Biochemist: The site includes the target's very first residue, a methionine at the tip of an aspartate-rich loop. The target is chromobox protein like protein 5 from Attini, possibly one domain of it, and the binder is an antibody Fv.

Target: MKDDSRIQGFKRELEADKILGSADDNGKLMYLMQWKGTDAVDMVSASEANAKCPQIVIRFYEERITWKRAKVKP

Starting design: VH: QVHLEESGGGLVKPGGSLRLSCVASGFTLSGYHASWIRQAPGKGLEWLSYIISSGLMSSNADSMKGRFTISRDNARSSLYLQVHSLRVEDTAVYYCARYDYESGAGSLLLAHWGQGTLVTVSS VL: QSALTQPPSASGTPGQRVTISCSGSSSNIGTQSVHWYQQLPGTAPKLLIYSNNNRPSGVPDRFSGSRSGTSASLAISGLRSEDEADYYCAARVPDTLIWVFGTGTKVTVL

Predicted structure:
């Protein structure tokens, strides 16, 4: 089997499928990106993902929104 | 040639701890995700953990939750599995493996494994 | 997390064809590629088949794989004594780097 790990992230020129998680790299937000049509998974910068696939980013956060009901106190 | 070599196994009493190491050679480890897998004597393969190439994200099997920490030191071409609170059931050969990406099939999979290091937990 | 189900053993005489099943579910084999590993006695697992039916360099063409529905199969044609080993199927958990292995099949050459 020939390994082809040299091409990663948006350099793959593949459509983004889903963000699997996020991490902080010394103040730089990073996403773990899954790509359509492959099993490939790479870290990409949030700035690049926000620019190139904003709907994928929006979906990631929508799935993680939690709602708290405010309690009225006297 | 791609090579992974585990070490740090041995005999340990229940409740003890070990740090397992995996040294990579013949490739640049920082370009690769990696996993630890174990195999109890006479039993099958059990996935334990993965760590992303950068080390920024990792995950562990629920069965190991709270008892071990995966890490990597890319400058030293090394992967680690720190295991605490060892139990007799943790007796196994522990393997490290790297993920290969095959672009023709679009597959990311565990293609290169080390020879394993034996951990024996016995009172 | 459920293991993939394999028969515990399979056997044949030299030259025969042996098949090993791997049963999963719609949430793994139904959507994910299946890989196969050979483990010779006293050794680490070695990748045998990847992405259902592809052979890595150095694997003889008498080893073949297939996937259909929620099941996969490994076939060994022209069985040889050196094929006596344990065989494991594997698939990724969708949307993760987590692996599920089969329960394993011991192949015996009679």
């Amino acid at each position: 089997m020939k390994d082809d790990s040299r091409i990663q992230g948006f350099k793959r020129e593949l459509e983004a499928d889903k963000i699997l998680g996020s991490a902080d790299d010394n103040g730089k937000l990073m996403y773990l990106m899954q790509w359509k049509g492959t099993d490939a998974v790479d870290m990409v910068s949030a700035s690049e993902a926000n620019a190139k696939c904003p709907q994928i980013v929006i979906r990631f956060y929508e799935e993680r929104i939690t709602w708290k009901r405010a309690k009225v106190k006297p | 040639q791609v090579h992974l070599e585990e070490s740090g196994g041995g005999l340990v009493k229940p409740g003890g701890s070990l740090r397992l190491s995996c040294v990579a050679s013949g490739f640049t480890l920082s370009g690769y995700h990696a996993s630890w897998i174990r195999q109890a004597p006479g039993k099958g393969l059990e996935w334990l953990s993965y760590i992303i190439s950068s080390g920024l994200m990792s995950s562990n099997a629920d069965s190991m939750k709270g008892r071990f920490t995966i890490s990597r030191d890319n400058a030293r071409s090394s992967l680690y599995l720190q295991v605490h609170s060892l139990r007799v059931e943790d007796t196994a050969v522990y393997y490290c493996a790297r993920y290969d990406y095959e672009s023709g099939a679009g597959s990311l999979l565990l293609a290169h494994w080390g020879q394993g290091t034996l951990v024996t937990v016995s009172s | 997390q459920s293991a993939l189900t394999q028969p515990p053993s399979a056997s044949g005489t030299p030259g025969q064809r042996v098949t090993i099943s791997c049963s999963g579910s719609s949430s793994n084999i139904g959507t994910q590629s299946v890989h196969w590993y050979q483990q010779l006695p006293g050794t680490a697992p070695k990748l045998l088949i990847y992405s259902n039916n592809n052979r890595p360099s150095g694997v003889p063409d008498r080893f073949s794989g297939s996937r259909s529905g929620t099941s996969a199969s490994l076939a060994i044609s022209g069985l040889r004594s050196e094929d006596e080993a344990d065989y494991y199927c594997a698939a990724r958990v969708p949307d993760t780097l987590i692996w599920v292995f089969g329960t394993g099949t011991k192949v015996t050459v009679l």

Structural biologist: Every structure and effect on binding here is computed, not measured. Numbering runs sequentially along each chain. Binder residues are marked heavy or light; the others are the target's.

Biochemist: Take heavy p.Glu102Gln, p.Ser103Lys and p.Ser107Tyr with light p.Asp95Asn. The old residues respectively touch Met1, hydrogen-bond to Asp4, graze Asp39 and pair with Lys18. Is the mutant likely stickier?

Structural biologist: No, likely far less sticky. The pose shifts, heavy positions 102 and 103 disengage, and light Asn95 cannot form the Lys18 salt bridge. Heavy Arg98 also loses Asp3, so the damage seems widespread.

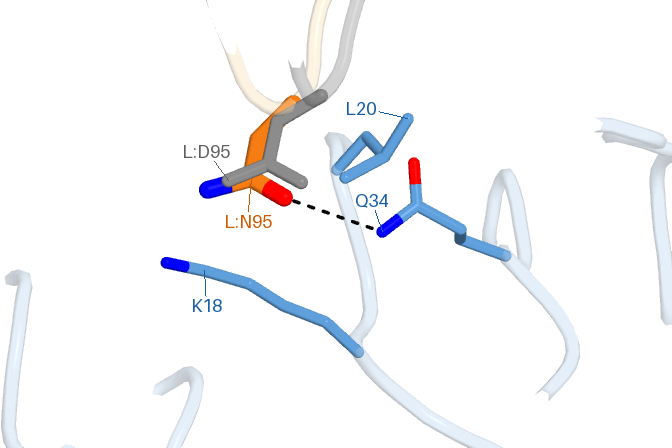
Light p.Asp95Asn near Lys18 and Gln34, with the old side chain gray, the new orange and target residues blue. The close-ups each come from a single predicted structure, whose polar contacts are dashed; the text follows the consensus of the predictions, so the two can differ.

Biochemist: Heavy Asp100 touches Met1 and Asp3, heavy Gly106 and Leu108 meet Asp39, and light Pro56 touches Met1. Do heavy p.Asp100Asn, p.Gly106Arg and p.Leu108Thr with light p.Pro56Ala loosen the hold?

Structural biologist: Yes, the predicted hold is reduced. Heavy Thr108 gains a backbone bond to Asp39, but heavy Arg106 only skims that loop, and several Met1 contacts vanish, perhaps outweighing the gain.

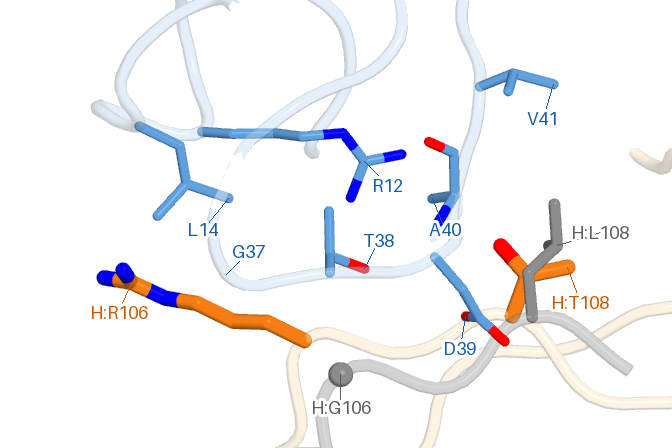
Heavy p.Gly106Arg and p.Leu108Thr beside Leu14, Thr38 and Asp39.

Biochemist: Do heavy p.Ser54Tyr, p.Tyr101Trp, p.Glu102Trp and p.Ala111Val improve binding? Heavy Tyr101 grips Asp3, Asp4 and Ala40, heavy Glu102 touches Met1, and the other two brush Met43 and Met1.

Structural biologist: No, predicted binding is much worse. No reliable pose emerges. Four enlargements may crowd the interface, but no contacts are available to confirm that.

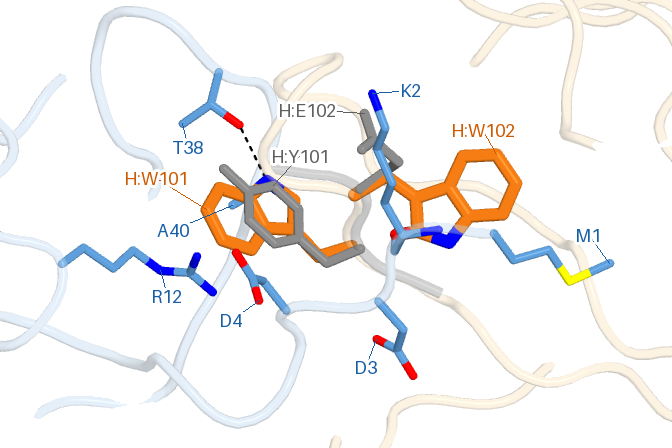
Heavy p.Tyr101Trp and p.Glu102Trp near Met1, Asp3 and Asp4.

Biochemist: Consider heavy p.Asp100Asn, p.Glu102Asp and p.Gly106Lys with light p.Pro94Arg. Heavy Asp100 sits by the like-charged Asp3, heavy Glu102 on Met1 and heavy Gly106 at Asp39's backbone; light Pro94 is free. Stickier?

Structural biologist: Yes, likely stickier, and this becomes the best design so far. Heavy Lys106 reaches Leu14 and Thr38, and light Arg94 meets Gln34. Heavy Asn100 rests on Asp3, plausibly easing repulsion, although heavy Asp102 now lies near Asp4. Heavy Asn100 also appears in a losing mutant, so the credit belongs to the set.

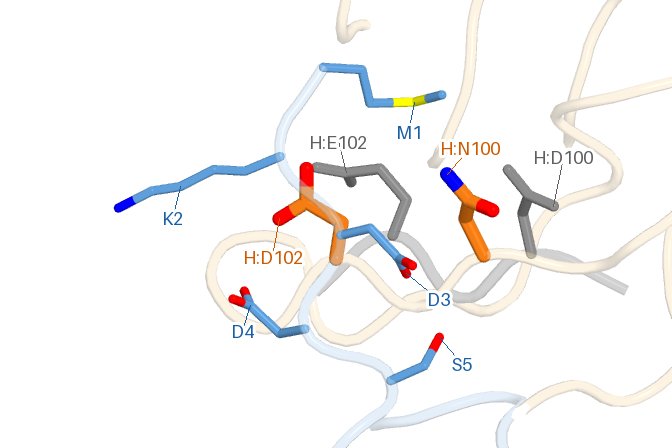
Heavy p.Asp100Asn and p.Glu102Asp beside Asp3 and Asp4.

Biochemist: On that design, heavy Ile52 contacts Leu32, and light Gln32 grazes Thr38 and Asp39. Do heavy p.Ile52Val and light p.Gln32Ser weaken the hold?

Structural biologist: No, the predicted hold is about the same, so neither is kept. Heavy Val52 leans on Met43 instead and light Ser32 disengages. One greasy contact apparently replaces another.

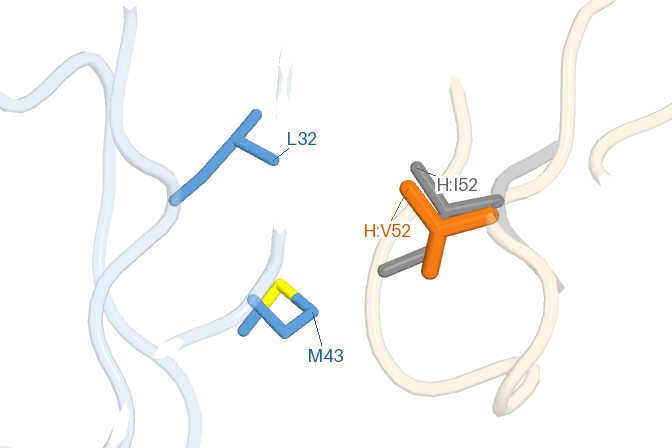
Heavy p.Ile52Val near Leu32 and Met43.

Biochemist: Heavy Gly31 lies loosely by Ser5 and Gln8, and heavy Leu109 against Met1. Do heavy p.Gly31Asp and p.Leu109Pro help it stick?

Structural biologist: Yes, predicted binding improves, and both carry forward. Heavy Asp31 forms a salt bridge with Arg6 and a backbone bond to Gln8, while heavy Pro109 retains Met1. The new charge pair is the likeliest reason, though it isn't tested alone.

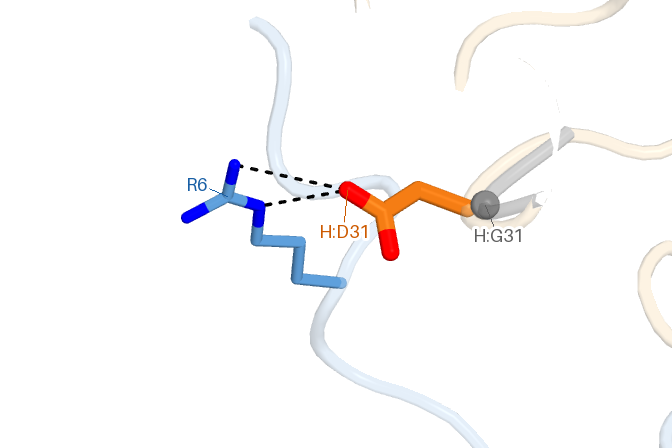
Heavy p.Gly31Asp beside Arg6.

Biochemist: What about heavy p.Ile52Val and p.Leu108Thr with light p.Ile98Asn? Heavy Ile52 now touches Leu32, Val41 and Met43, heavy Leu108 meets Asp39 and Ala40, and light Ile98 touches nothing steadily. Stickier?

Structural biologist: Yes, likely stickier, giving a new best design so far. Heavy Val52 keeps only Met43, heavy Thr108 preserves both contacts, and light Asn98 stays clear. The contacts don't explain the gain.

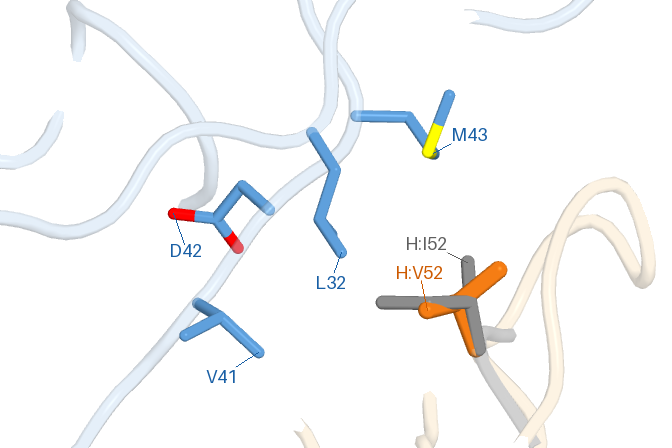
Heavy p.Ile52Val among Leu32, Val41 and Met43.

Biochemist: Light His35 hydrogen-bonds to Asp39, and light Ser57 to Met1's backbone. Do light p.His35Lys and p.Ser57Ile reduce the hold?

Structural biologist: Yes, the modelled hold slackens. Light Lys35 makes a salt bridge with Asp39, but light Ile57 has no hydroxyl for Met1, and heavy Asp31 loses Arg6 and Gln8. One new charge pair seems insufficient compensation.

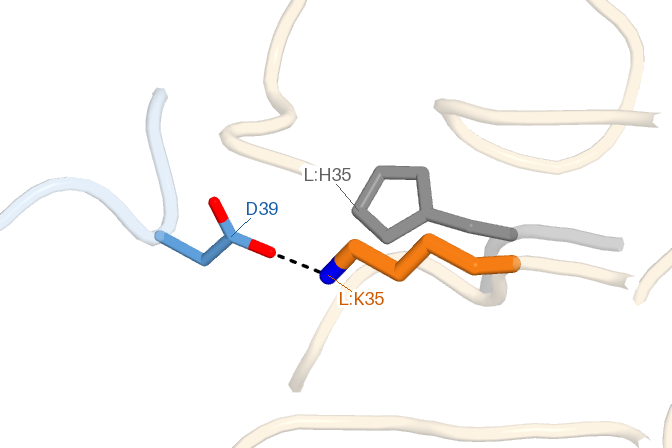
Light p.His35Lys beside Asp39.

Biochemist: Heavy Tyr101 lies against Asp4, Arg12 and Ala40, and heavy Ser103 hydrogen-bonds to Asp4. Do heavy p.Tyr101Arg and p.Ser103Gly improve binding?

Structural biologist: No, predicted binding is worse. Heavy Arg101 bonds to the backbone of Asp4 and Ser5 but approaches the positive Arg6, and heavy Gly103 lets go of Asp4. An acidic loop can still present a repelling charge, which may matter here.

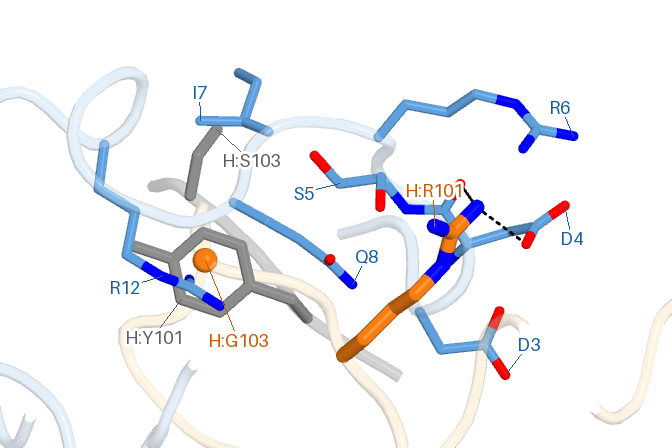
Heavy p.Tyr101Arg and p.Ser103Gly near Asp4, Ser5 and Arg6.

Biochemist: Suppose heavy p.Tyr101Asn replaces that same ring, alongside heavy p.Ser107Arg, where the serine grazes Thr38 and Asp39. Likely stickier?

Structural biologist: No, likely much less sticky. Heavy Asn101 hydrogen-bonds to Asp3, Asp4 and Arg12, yet the ring's packing is gone, and heavy Arg107 merely brushes Thr38. Polar bonds may be a poor substitute for that broad surface.

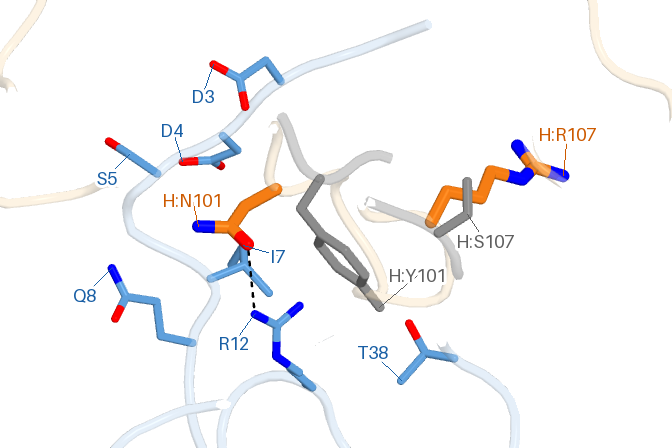
Heavy p.Tyr101Asn and p.Ser107Arg near Asp4, Arg12 and Thr38.

Biochemist: Heavy Asn100 touches Asp3, heavy Thr108 meets Asp39 and Ala40, and light Leu97 covers Leu32 and Val41. Do heavy p.Asn100Tyr and p.Thr108Met with light p.Leu97Val loosen the hold?

Structural biologist: Yes, the expected hold is reduced. Heavy Tyr100 spreads over Met1, Lys2 and Asp3, and heavy Met108 keeps its contacts. The shorter light Val97 loses Val41, a possible cost, but the contacts give no clear explanation.

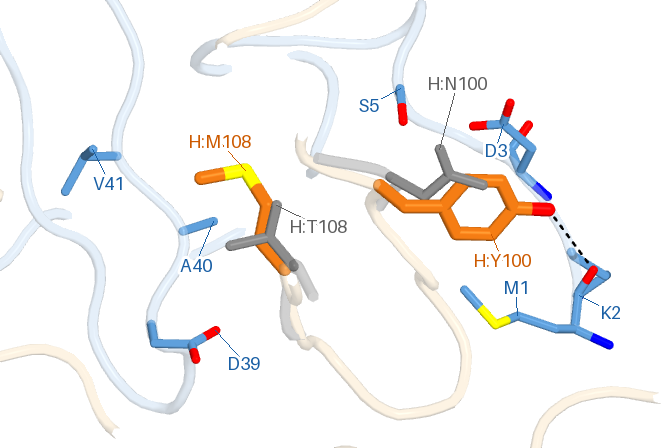
Heavy p.Asn100Tyr and p.Thr108Met near Met1, Asp3 and Ala40.

Biochemist: Heavy Tyr32 hydrogen-bonds to Asp3, heavy Ser53 to Gln8, and heavy Arg98 pairs with Asp3. Do heavy p.Tyr32Phe, p.Ser53Asn and p.Arg98Gly make it stick better?

Structural biologist: No, computed binding worsens. Heavy Phe32 and Gly98 leave the target, and heavy Asn53 scarcely reaches Gln8. Asp3 loses both a hydroxyl and a countercharge, probably the main cost.

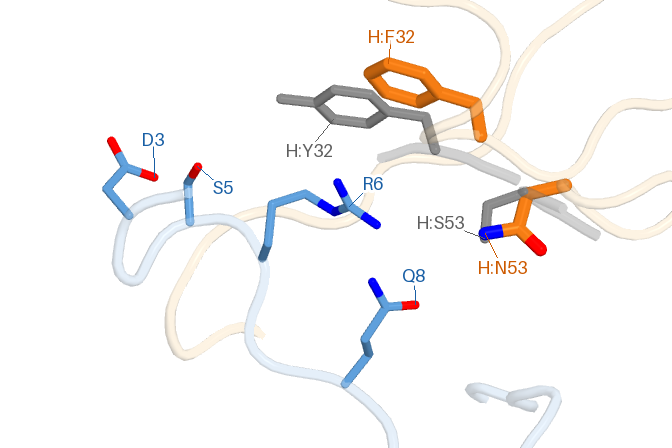
Heavy p.Tyr32Phe and p.Ser53Asn near Asp3 and Gln8.

Biochemist: Take heavy p.Asp31Tyr and p.Thr108Val with light p.Arg94Pro and p.Leu97Ile. The old residues respectively pair with Arg6, meet Asp39 and Ala40, pair with Asp17, and cover Leu32 and Val41. Stickier?

Structural biologist: No, likely less sticky. Light Ile97 keeps its contacts, but heavy Val108 disengages, and heavy Tyr31 and light Pro94 make only glancing contact. Losing two salt bridges plausibly accounts for it.

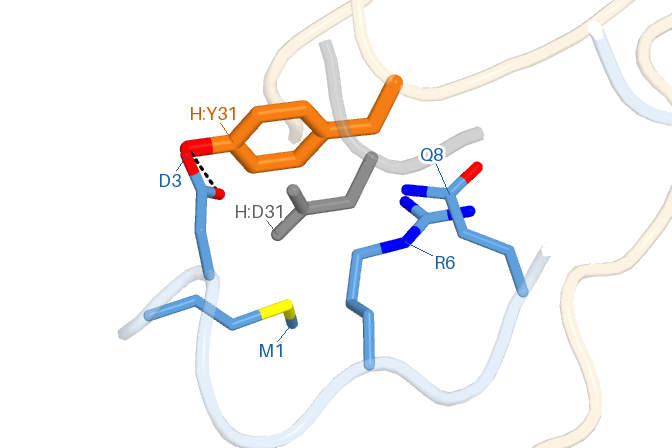
Heavy p.Asp31Tyr near Arg6 and Gln8.

Biochemist: Do heavy p.Tyr99Asn, p.Tyr101Pro and p.Lys106Gln weaken the hold? The first tyrosine brushes Ser5, the second bonds to Asp4's backbone, and the lysine meets Leu14 and Thr38.

Structural biologist: Yes, the predicted hold weakens. Heavy Gln106 keeps both contacts, but heavy Asn99 disengages and heavy Pro101 only skims Ser5. Proline lacks both the aromatic ring and a backbone NH, which may explain why the Asp4 contacts disappear.

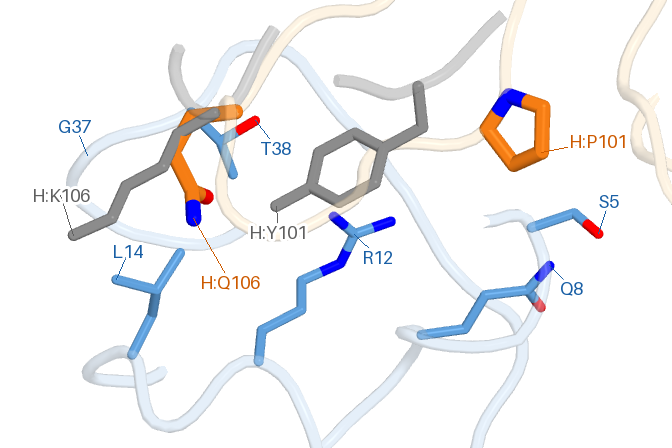
Heavy p.Tyr101Pro and p.Lys106Gln near Ser5, Leu14 and Thr38, with the old binder laid onto the new pose.

Biochemist: Heavy Asp31 pairs with Arg6, and heavy Asn100 rests on Asp3. Do heavy p.Asp31Ser and p.Asn100Lys improve binding?

Structural biologist: No, modelled binding is worse. Heavy Ser31 still touches Arg6, without the salt bridge. Heavy Lys100 finds no steady partner despite the nearby acid, and heavy Arg98 loses Asp3. Both broken charge pairs probably contribute.

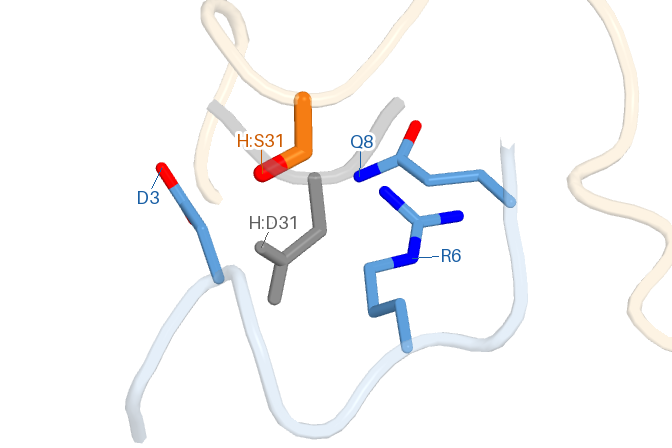
Heavy p.Asp31Ser near Arg6 and Gln8.

Biochemist: Heavy Ser53 bonds to Gln8, and heavy Leu56 nestles against Asp25, Met30 and Met43. Are heavy p.Ser53Gln and p.Leu56Trp likely to make it stickier?

Structural biologist: No, likely less sticky. Heavy Gln53 loses the bond, and heavy Trp56 keeps Met43 but trades Asp25 and Met30 for Ala23. The larger side chains seem to fit less well.

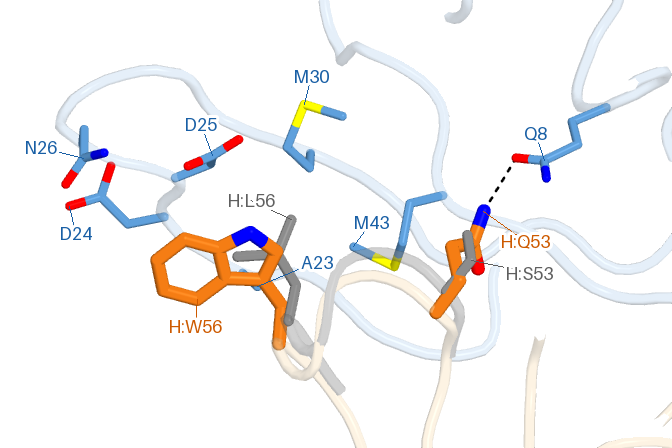
Heavy p.Leu56Trp and p.Ser53Gln near Gln8, Ala23, Met30 and Met43.

Biochemist: Do heavy p.Ser53Arg, p.Tyr99Val, p.Tyr101Phe and p.Thr108Val reduce the hold? The old residues respectively bond to Gln8, brush Ser5, lie against Asp4, Arg12 and Ala40, and meet Asp39 and Ala40.

Structural biologist: Yes, the computed hold is reduced. Heavy Arg53 keeps Gln8, but heavy Val99 disengages, heavy Phe101 leaves Arg12 and Ala40 for Ser5 and Gln8, and heavy Val108 moves to Met1. Heavy Asp31 loses Arg6, suggesting a costly rearrangement.

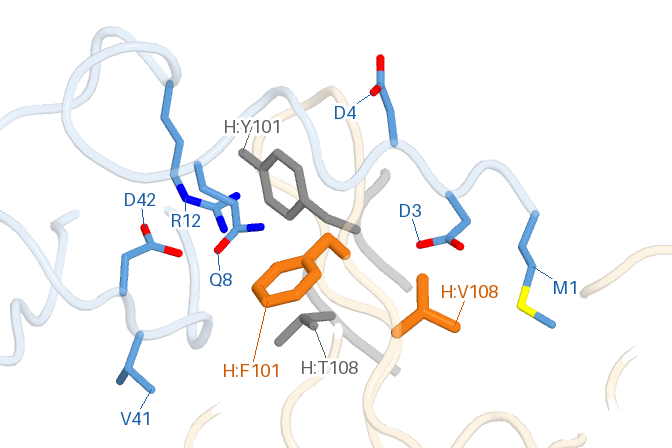
Heavy p.Tyr101Phe and p.Thr108Val near Met1, Asp4, Gln8 and Arg12.

Biochemist: Which design comes out best overall?

Structural biologist: The one carrying heavy p.Gly31Asp, p.Ile52Val, p.Asp100Asn, p.Glu102Asp, p.Gly106Lys, p.Leu108Thr and p.Leu109Pro, with light p.Pro94Arg and p.Ile98Asn. It is predicted to bind far better than the start, with a confidently modelled interface.

Final design: VH: QVHLEESGGGLVKPGGSLRLSCVASGFTLSDYHASWIRQAPGKGLEWLSYIVSSGLMSSNADSMKGRFTISRDNARSSLYLQVHSLRVEDTAVYYCARYNYDSGAKSTPLAHWGQGTLVTVSS VL: QSALTQPPSASGTPGQRVTISCSGSSSNIGTQSVHWYQQLPGTAPKLLIYSNNNRPSGVPDRFSGSRSGTSASLAISGLRSEDEADYYCAARVRDTLNWVFGTGTKVTVL

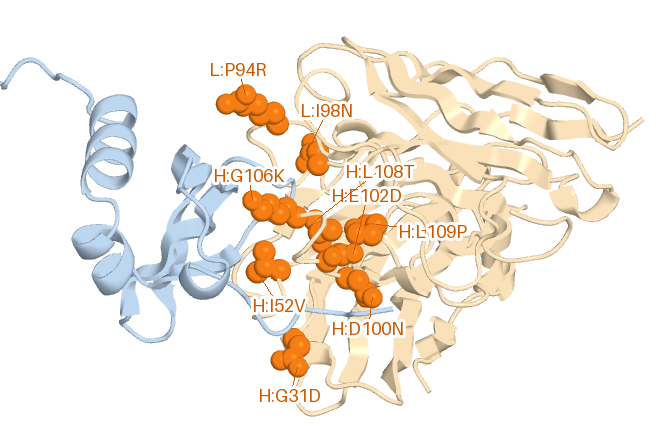
The whole final complex, target pale blue and binder pale orange, with side chains that differ from the start as orange spheres.

Biochemist: So what does this target want?

Structural biologist: The predictions favor matched charges: heavy Asp31 for Arg6, heavy Arg98 for Asp3, light Arg94 for Asp17 and light Asp95 for Lys18. Along the N-terminal loop they favor tyrosines at heavy 32 and 101, serines at heavy 53 and 103, and neutral asparagine at heavy 100. Heavy Lys106, heavy Thr108 and light His35 engage the Thr38 to Ala40 loop. The greasy patch of Met30, Leu32, Val41 and Met43 suits nonaromatic hydrophobic side chains, at heavy 52, 56 and 57 and light 97.

Since changes always come in groups, individual preferences remain inferences. Still, the predictions argue against replacing heavy Tyr101, breaking those salt bridges, adding several bulky rings, or adding positive charge merely because an aspartate is nearby.